Side-chain substitutions in a minibinder against a SnoaL-like protein

A phenylalanine, accompanied by two arginines and several alanines and acidic residues, marks a largely helical site on the target, a SnoaL-like domain-containing protein from Rhizobiaceae. A 92-residue minibinder meets this site with its β-strands. All structures and outcomes here come from computation, and none from measurement.

Target: MFMANTESINHAVIEALNARDFAALAGKVHEDVSISGIGEGMDNGRAALRDRLARHFEAFDESYGDALVMSDALGNNVAIRLTARGRSAAGDAYSKEKILLLELEEGAITRIAFFTGS

Starting binder: SKKLKKKMKRLRKLIKKILEEDEDEDEDEEYESALINADDDDETESMTVKVKSKKQLKKIKKALKKVGIKNAYVYLKFKDGRKLVTKISDLQ

Structure prediction before any mutation:
């Protein structure tokens, strides 16, 4: 059996991020989801995911587009190249590339990691 | 949990009444919509509402307290294109 909805999960995650719909994200992730690349260090749990994302979007009005999805054969490791467009606290517009790494187990996301190029 | 879903059901009914009250003429309609992320322990639930005014949002803030939801994040979209993500307790 294949995980036929990998594309739909990827779109749902990006849509939830752009909508700041933390409940929709919580429905796609494991309860002990690992979170990194938002704030310092690493954290675990749906509550940590919500809190880190909320604080990030409080500081940056940032949205994601131009998704290019790269995955392994089973769809358990997905890298999404994104354009992150936003405004800083000072009001300056920016556009930069990010990689969003998703690891999945049985259709639930177990790791969300943001990587920003320097 | 099942407890947060019951609170959200009560909240939706209160919000529907708030939004159906017509306060049109003197009201500053600065908002387009709000997405409310309500939290209870490790559970979160959300709903999008077509809030139009600050007065309606203040009534929604009171409704959250009435149903016992102490922690909520709100994503506000303004008619002028501004967006704000914050805890609803931080709104004035």
């Amino acid at each position: 059996m294949f995980m036929a909805n990998t594309e739909s999960i990827n779109h749902a995650v990006i849509e939830a991020l752009n909508a700041r719909d933390f409940a929709a994200l919580a429905g796609k992730v494991h309860e002990d989801v690992s979170i990194s690349g938002i704030g310092e260090g690493m954290d675990n749990g749906r509550a940590a995911l919500r809190d880190r994302l909320a604080r990030h979007f409080e500081a940056f009005d940032e949205s994601y587009g131009d998704a290019l999805v790269m995955s392994d054969a089973l769809g358990n490791n997905v890298a999404i190249r994104l354009t992150a467009r936003g405004r800083s606290a000072a009001g300056d517009a920016y556009s930069k590339e990010k990689i969003l790494l998703l690891e999945l187990e049985e259709g639930a996301i177990t790791r969300i990691a943001f990587f920003t190029g320097s | 949990s099942k407890k947060l879903k019951k609170k959200m059901k009560r909240l939706r009914k209160l919000i529907k009444k708030i939004l159906e009250e017509d306060e049109d003429e003197d009201e500053d309609e600065e908002y387009e919509s709000a997405l409310i992320n309500a939290d209870d322990d490790d559970e979160t639930e959300s709903m999008t509402v077509k809030v139009k005014s600050k007065k309606q949002l203040k009534k929604i803030k009171k409704a959250l307290k009435k149903v016992g939801i102490k922690n909520a994040y709100v994503y506000l979209k303004f008619k002028d294109g501004r967006k704000l993500v914050t805890k609803i307790s931080d709104l004035q």

Every substitution is in the binder, and each mutant is compared with its parent, the best design up to that point.

Y75→W gives a large predicted loss. The parent's tyrosine, on strand 3, lies against target A19 and R20, whereas the mutant cannot be placed on the target with confidence. The larger indole may not fit there.

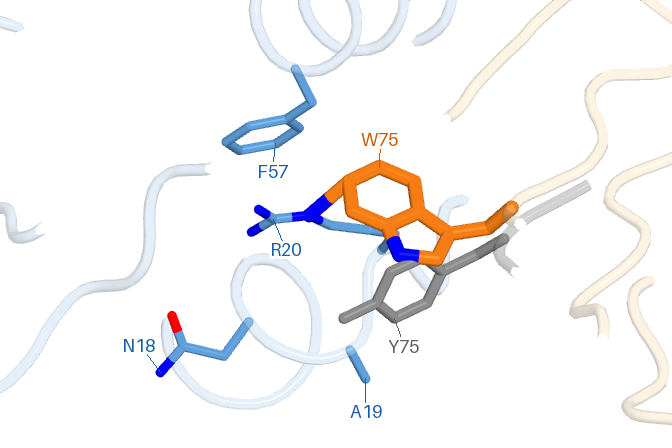
Y75→W beside target N18, A19, R20 and F57, with the old side chain in gray, the new one in orange and target residues in blue. Dashes in these pictures mark polar contacts in a single prediction; only those that persist from model to model count as bonds in the text.

E45→L sharply reduces predicted binding. The glutamate, on strand 2, only grazes target A23, and the mutant has no reliable binding mode. So marginal a contact does not explain the loss.

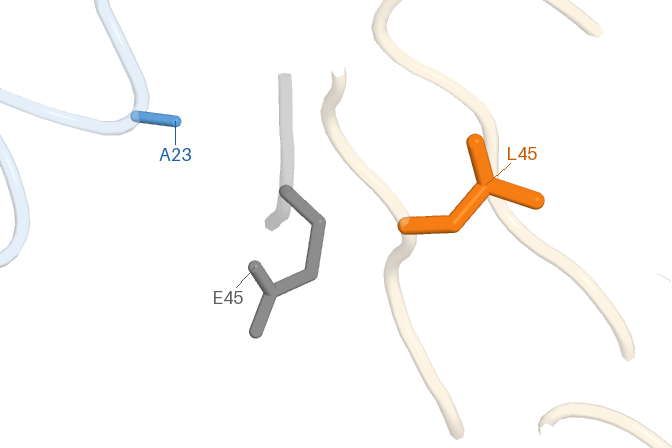
E45→L beside target A23.

With D39→Q, predicted binding is greatly reduced. The aspartate, on strand 1, rests against target R50 and forms a salt bridge with it. The mutant's placement is uncertain, possibly because glutamine is both longer and uncharged.

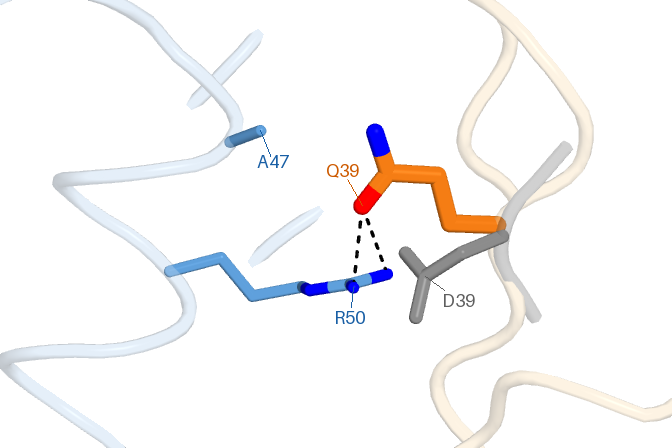
D39→Q with target A47 and R50.

D39→E also brings a large predicted loss. Glutamate keeps the charge that pairs with target R50, yet no dependable complex emerges. Charge alone thus seems insufficient, and the shorter reach of aspartate may matter.

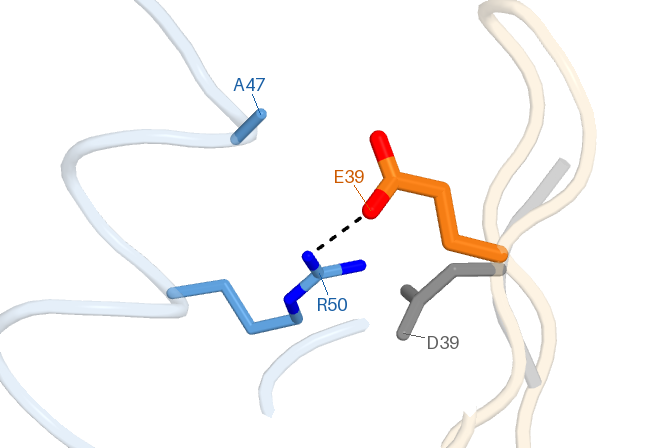
D39→E with target A47 and R50.

Y73→W produces a large predicted gain. The tyrosine, on strand 3, contacts target F22, R50 and A54 and hydrogen-bonds to D51, while tryptophan lies across A54, R55 and E58. Elsewhere, binder T44 gains a hydrogen bond to target R50 and binder V85 reaches target E58, although binder K87 now approaches the like charge of target R55. The broader ring probably covers the helix well enough to outweigh the lost hydrogen bond. This mutant becomes the parent.

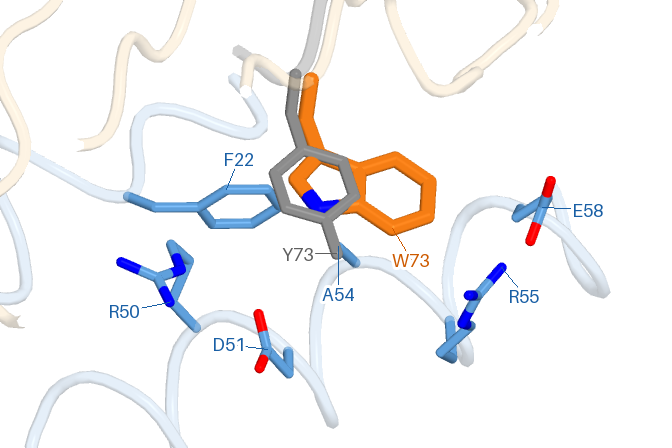
Y73→W among target F22, R50, D51, A54, R55 and E58.

Y75→K strongly reduces predicted binding. Lysine keeps the contact with target R20 but loses A19, and binder K83 now also sits near R20. Positive charge gathering around the arginine is a likely cause.

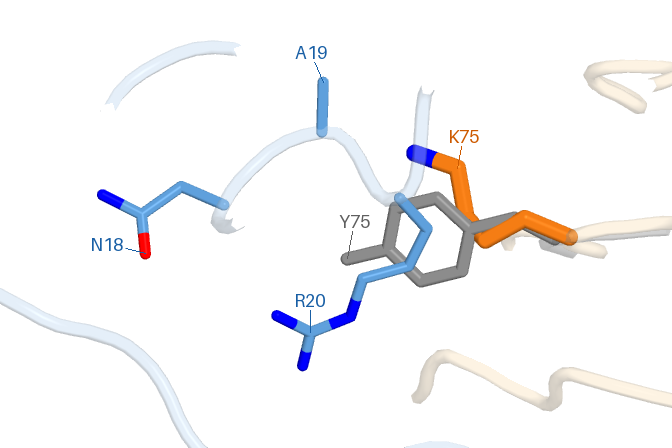
Y75→K beside target N18, A19 and R20.

Combining L35→D, D39→E and Y75→L leads to a large predicted loss. In the parent, these positions meet target D21, R50 and the A19–R20 pair, respectively; the mutant's contacts cannot be assigned reliably. An aspartate at 35 could repel target D21, and D39→E was already unfavorable alone, but the effects are not separable.

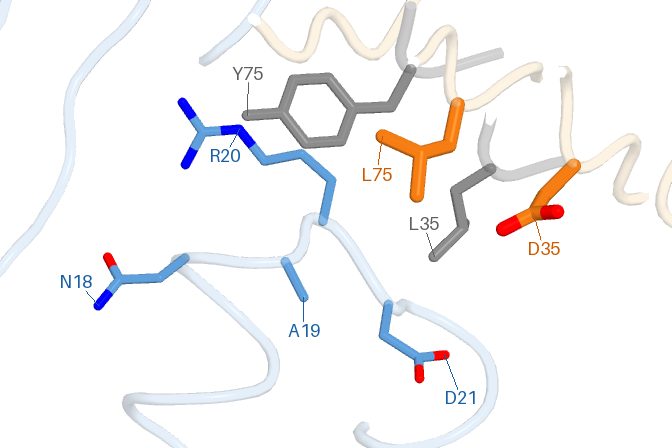
Y75→L and L35→D with target N18, A19, R20 and D21.

T44→R, E45→D and Y75→L together reduce predicted binding markedly. Binder T44, on strand 2, touches target A23 and hydrogen-bonds to R50, while the other two positions border target A23 and A19–R20. No convincing complex is found for the mutant. An arginine near target R50 may be repelled, though any of the substitutions could contribute.

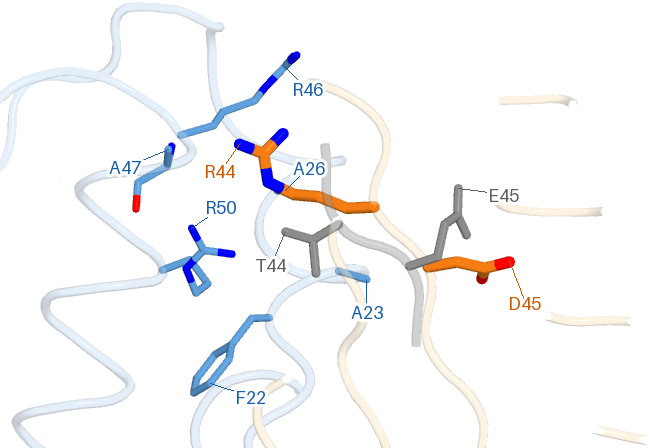
T44→R and E45→D near target F22, A23, A26, R46, A47 and R50.

The mutant carrying N37→L, T44→V and V85→F shows a large predicted loss. In the parent, N37 on strand 1 hydrogen-bonds to the target backbone at R20, F22 and A23, and V85 on strand 4 contacts target R20, F57 and E58. The mutant docks differently, with L37 on target I99 and F115, V44 on target G37 and F115, and F85 in a target patch that includes M70, V78 and L101. Leucine and valine cannot make side-chain hydrogen bonds, which may help dislodge the binder, but no single cause is isolated.

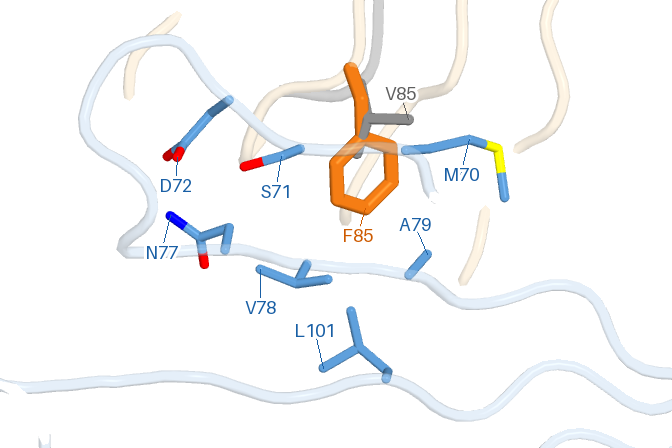
V85→F near target M70, S71, N77, V78, A79 and L101, with the old binder laid onto the new pose.

Predicted binding is reduced by E45→A. Both side chains only brush target A23, and binder K87 is no longer close to target R55. Neither observation accounts for the result.

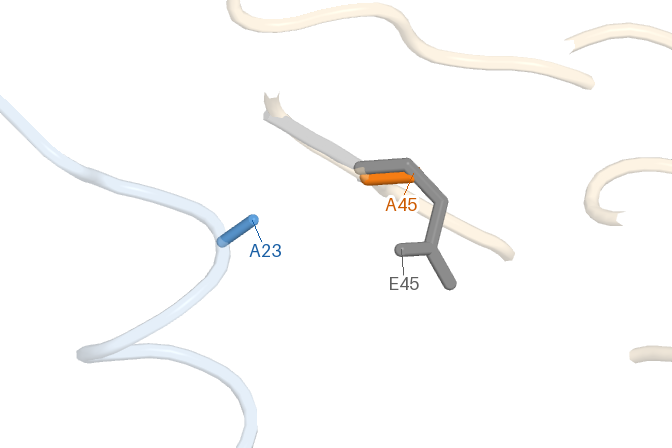
E45→A beside target A23.

T44→I, V85→L and K87→N jointly improve predicted binding. Isoleucine gives up threonine's hydrogen bond to target R50 and nestles against F22, A23 and R50. Leucine keeps target R20 and F57, adds F22 and A54, and leaves E58. Asparagine, at the edge of target E58, removes the positive charge near R55. Binder W73 also trades target R55 for F22, and binder K83 no longer rests on target D61. Fuller nonpolar cover of F22 and less repulsion plausibly share the credit, and all three substitutions are carried forward.

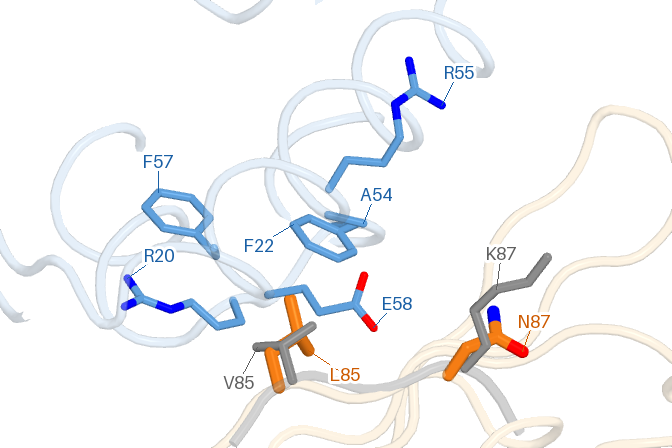
V85→L and K87→N among target R20, F22, A54, R55, F57 and E58.

A large predicted loss follows N37→Q. In this parent, the asparagine hydrogen-bonds to the target backbone at R20 and F22. Glutamine keeps those bonds, adds one to A23 and touches D21. However, binder S46 loses its hydrogen bond to target D21, and binder W73 shifts from target F22 toward R50 and R55. The extra methylene appears to gain local contacts at the expense of its neighbors.

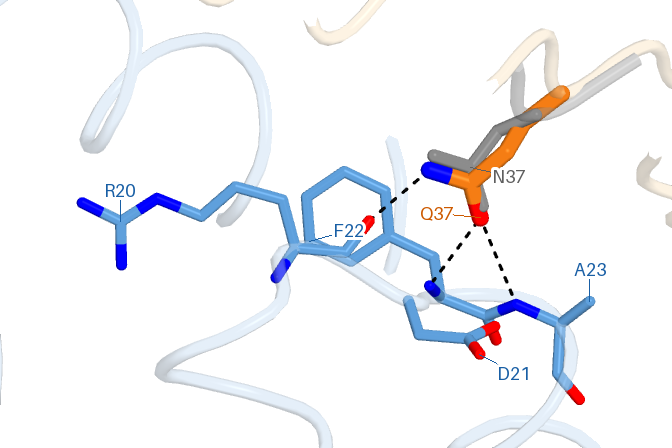
N37→Q with target R20, D21, F22 and A23.

Y75→E greatly reduces predicted binding. Glutamate loses target A19 and stays against R20 without forming a salt bridge. Since lysine fares similarly, a charge of either sign seems poorly accommodated here.

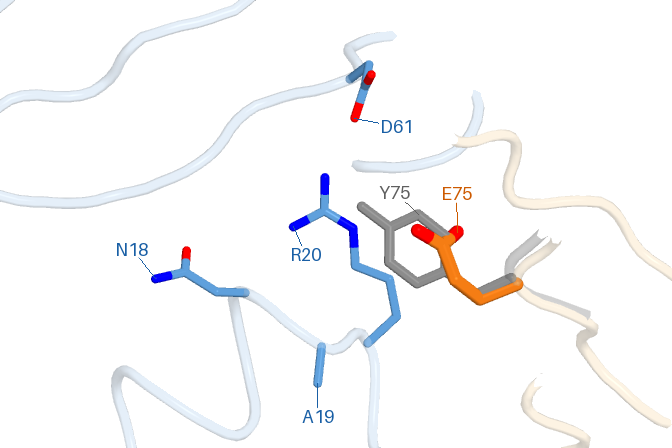
Y75→E beside target N18, A19, R20 and D61.

Y75→A yields a predicted gain. Alanine likewise keeps only target R20, but binder K83 now hydrogen-bonds to the backbone of target N18, despite nearing the positive charge of R20. Binder W73 exchanges target E58 for R50. A small, neutral side chain may let its neighbors settle against the target, and the A19 contact appears dispensable. This mutant is the new parent.

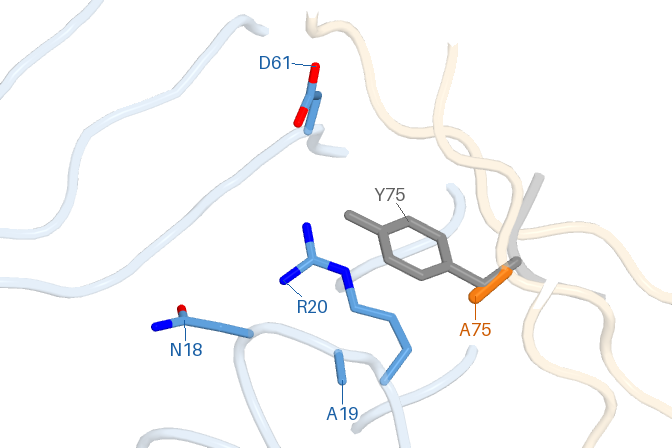
Y75→A beside target N18, A19, R20 and D61.

L35→E causes a large predicted loss. The leucine, on strand 1, leans on target D21, and the mutant has no well-defined position on the target. Repulsion between the two carboxylates is a reasonable explanation.

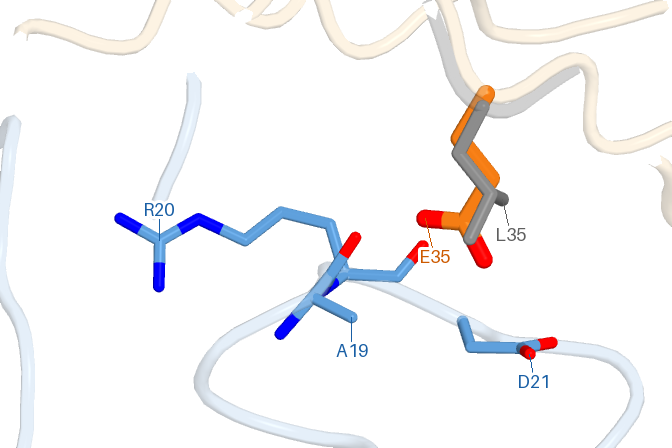
L35→E near target A19, R20 and D21, with the mutant laid onto the parent's pose.

With L35→Y, predicted binding is again much reduced. The leucine's contact with target D21 gives way to an uncertain placement. Tyrosine is uncharged, so this position probably depends on size and shape as well as charge.

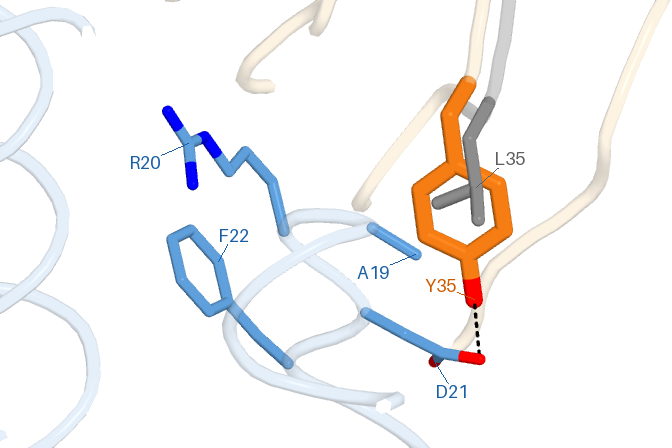
L35→Y near target A19, R20, D21 and F22.

D39→N results in a predicted loss. Asparagine still touches target R50 but cannot form the salt bridge. Binder W73 moves from target R50 to E58, while binder L85 loses the E58 contact it has in this parent. Because asparagine nearly matches aspartate in size, the result suggests that charge matters here alongside length.

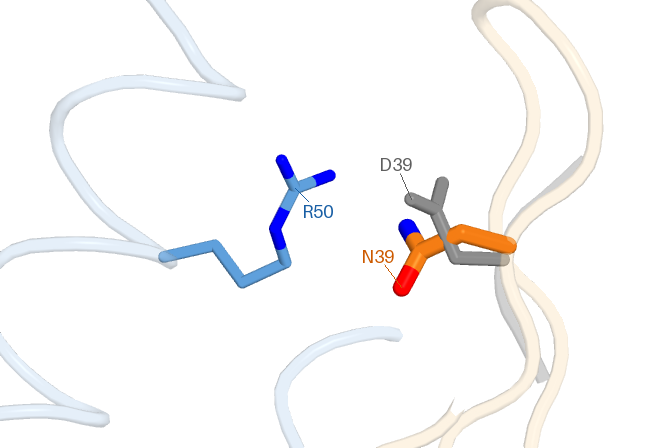
D39→N beside target R50.

D39→E, I44→V and K83→Y together give a large predicted loss. In the parent, D39 pairs with target R50 and I44 covers target F22, A23 and R50. Binder K83, on strand 4, hydrogen-bonds to the target's N18 backbone and to S63, and has a backbone hydrogen bond with D61. The mutant cannot be docked with confidence. Each substitution could disturb these interactions, and only D39→E has been examined alone.

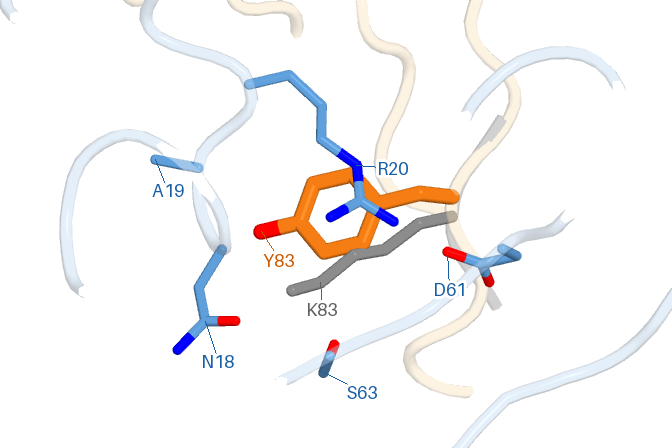
K83→Y among target N18, A19, R20, D61 and S63.

The best design carries T44→I, Y73→W, Y75→A, V85→L and K87→N. Its predicted binding is greatly improved over the starting binder, and its interface is modelled with confidence.

Final binder: SKKLKKKMKRLRKLIKKILEEDEDEDEDEEYESALINADDDDEIESMTVKVKSKKQLKKIKKALKKVGIKNAWVALKFKDGRKLLTNISDLQ

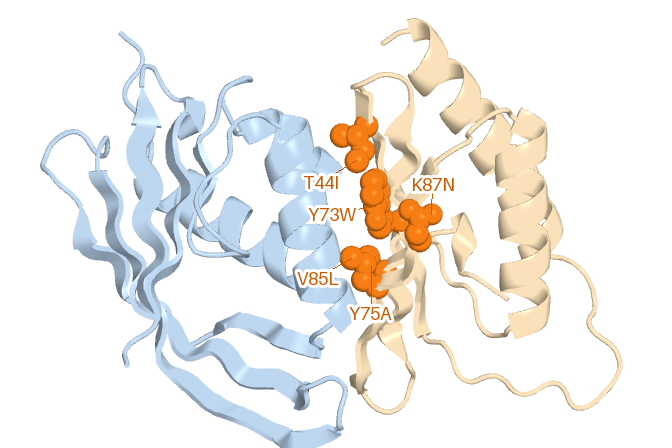
The final complex, with the target in pale blue, the binder in pale orange and the side chains that differ from the start as orange spheres.

The predictions favor a binder that surrounds target F22 and the nearby A23, A54 and F57 with nonpolar side chains. Tryptophan at binder position 73 has the clearest support, while isoleucine at 44 and leucine at 85 are supported only as a set with a neutral asparagine at 87. Around this core, short polar side chains are preferred: asparagine at 37 for the target backbone at R20, F22 and A23, and aspartate at 39 for target R50. Binder L35 and S46 meet target D21, and alanine at 75 seems to give binder K83 room to reach target N18.

The same predictions argue against lengthening the binder's side chain at 37 or 39, neutralizing 39, placing tryptophan or a charge at 75, and putting glutamate or tyrosine at 35. They also favor keeping binder E45, although its contacts do not show why.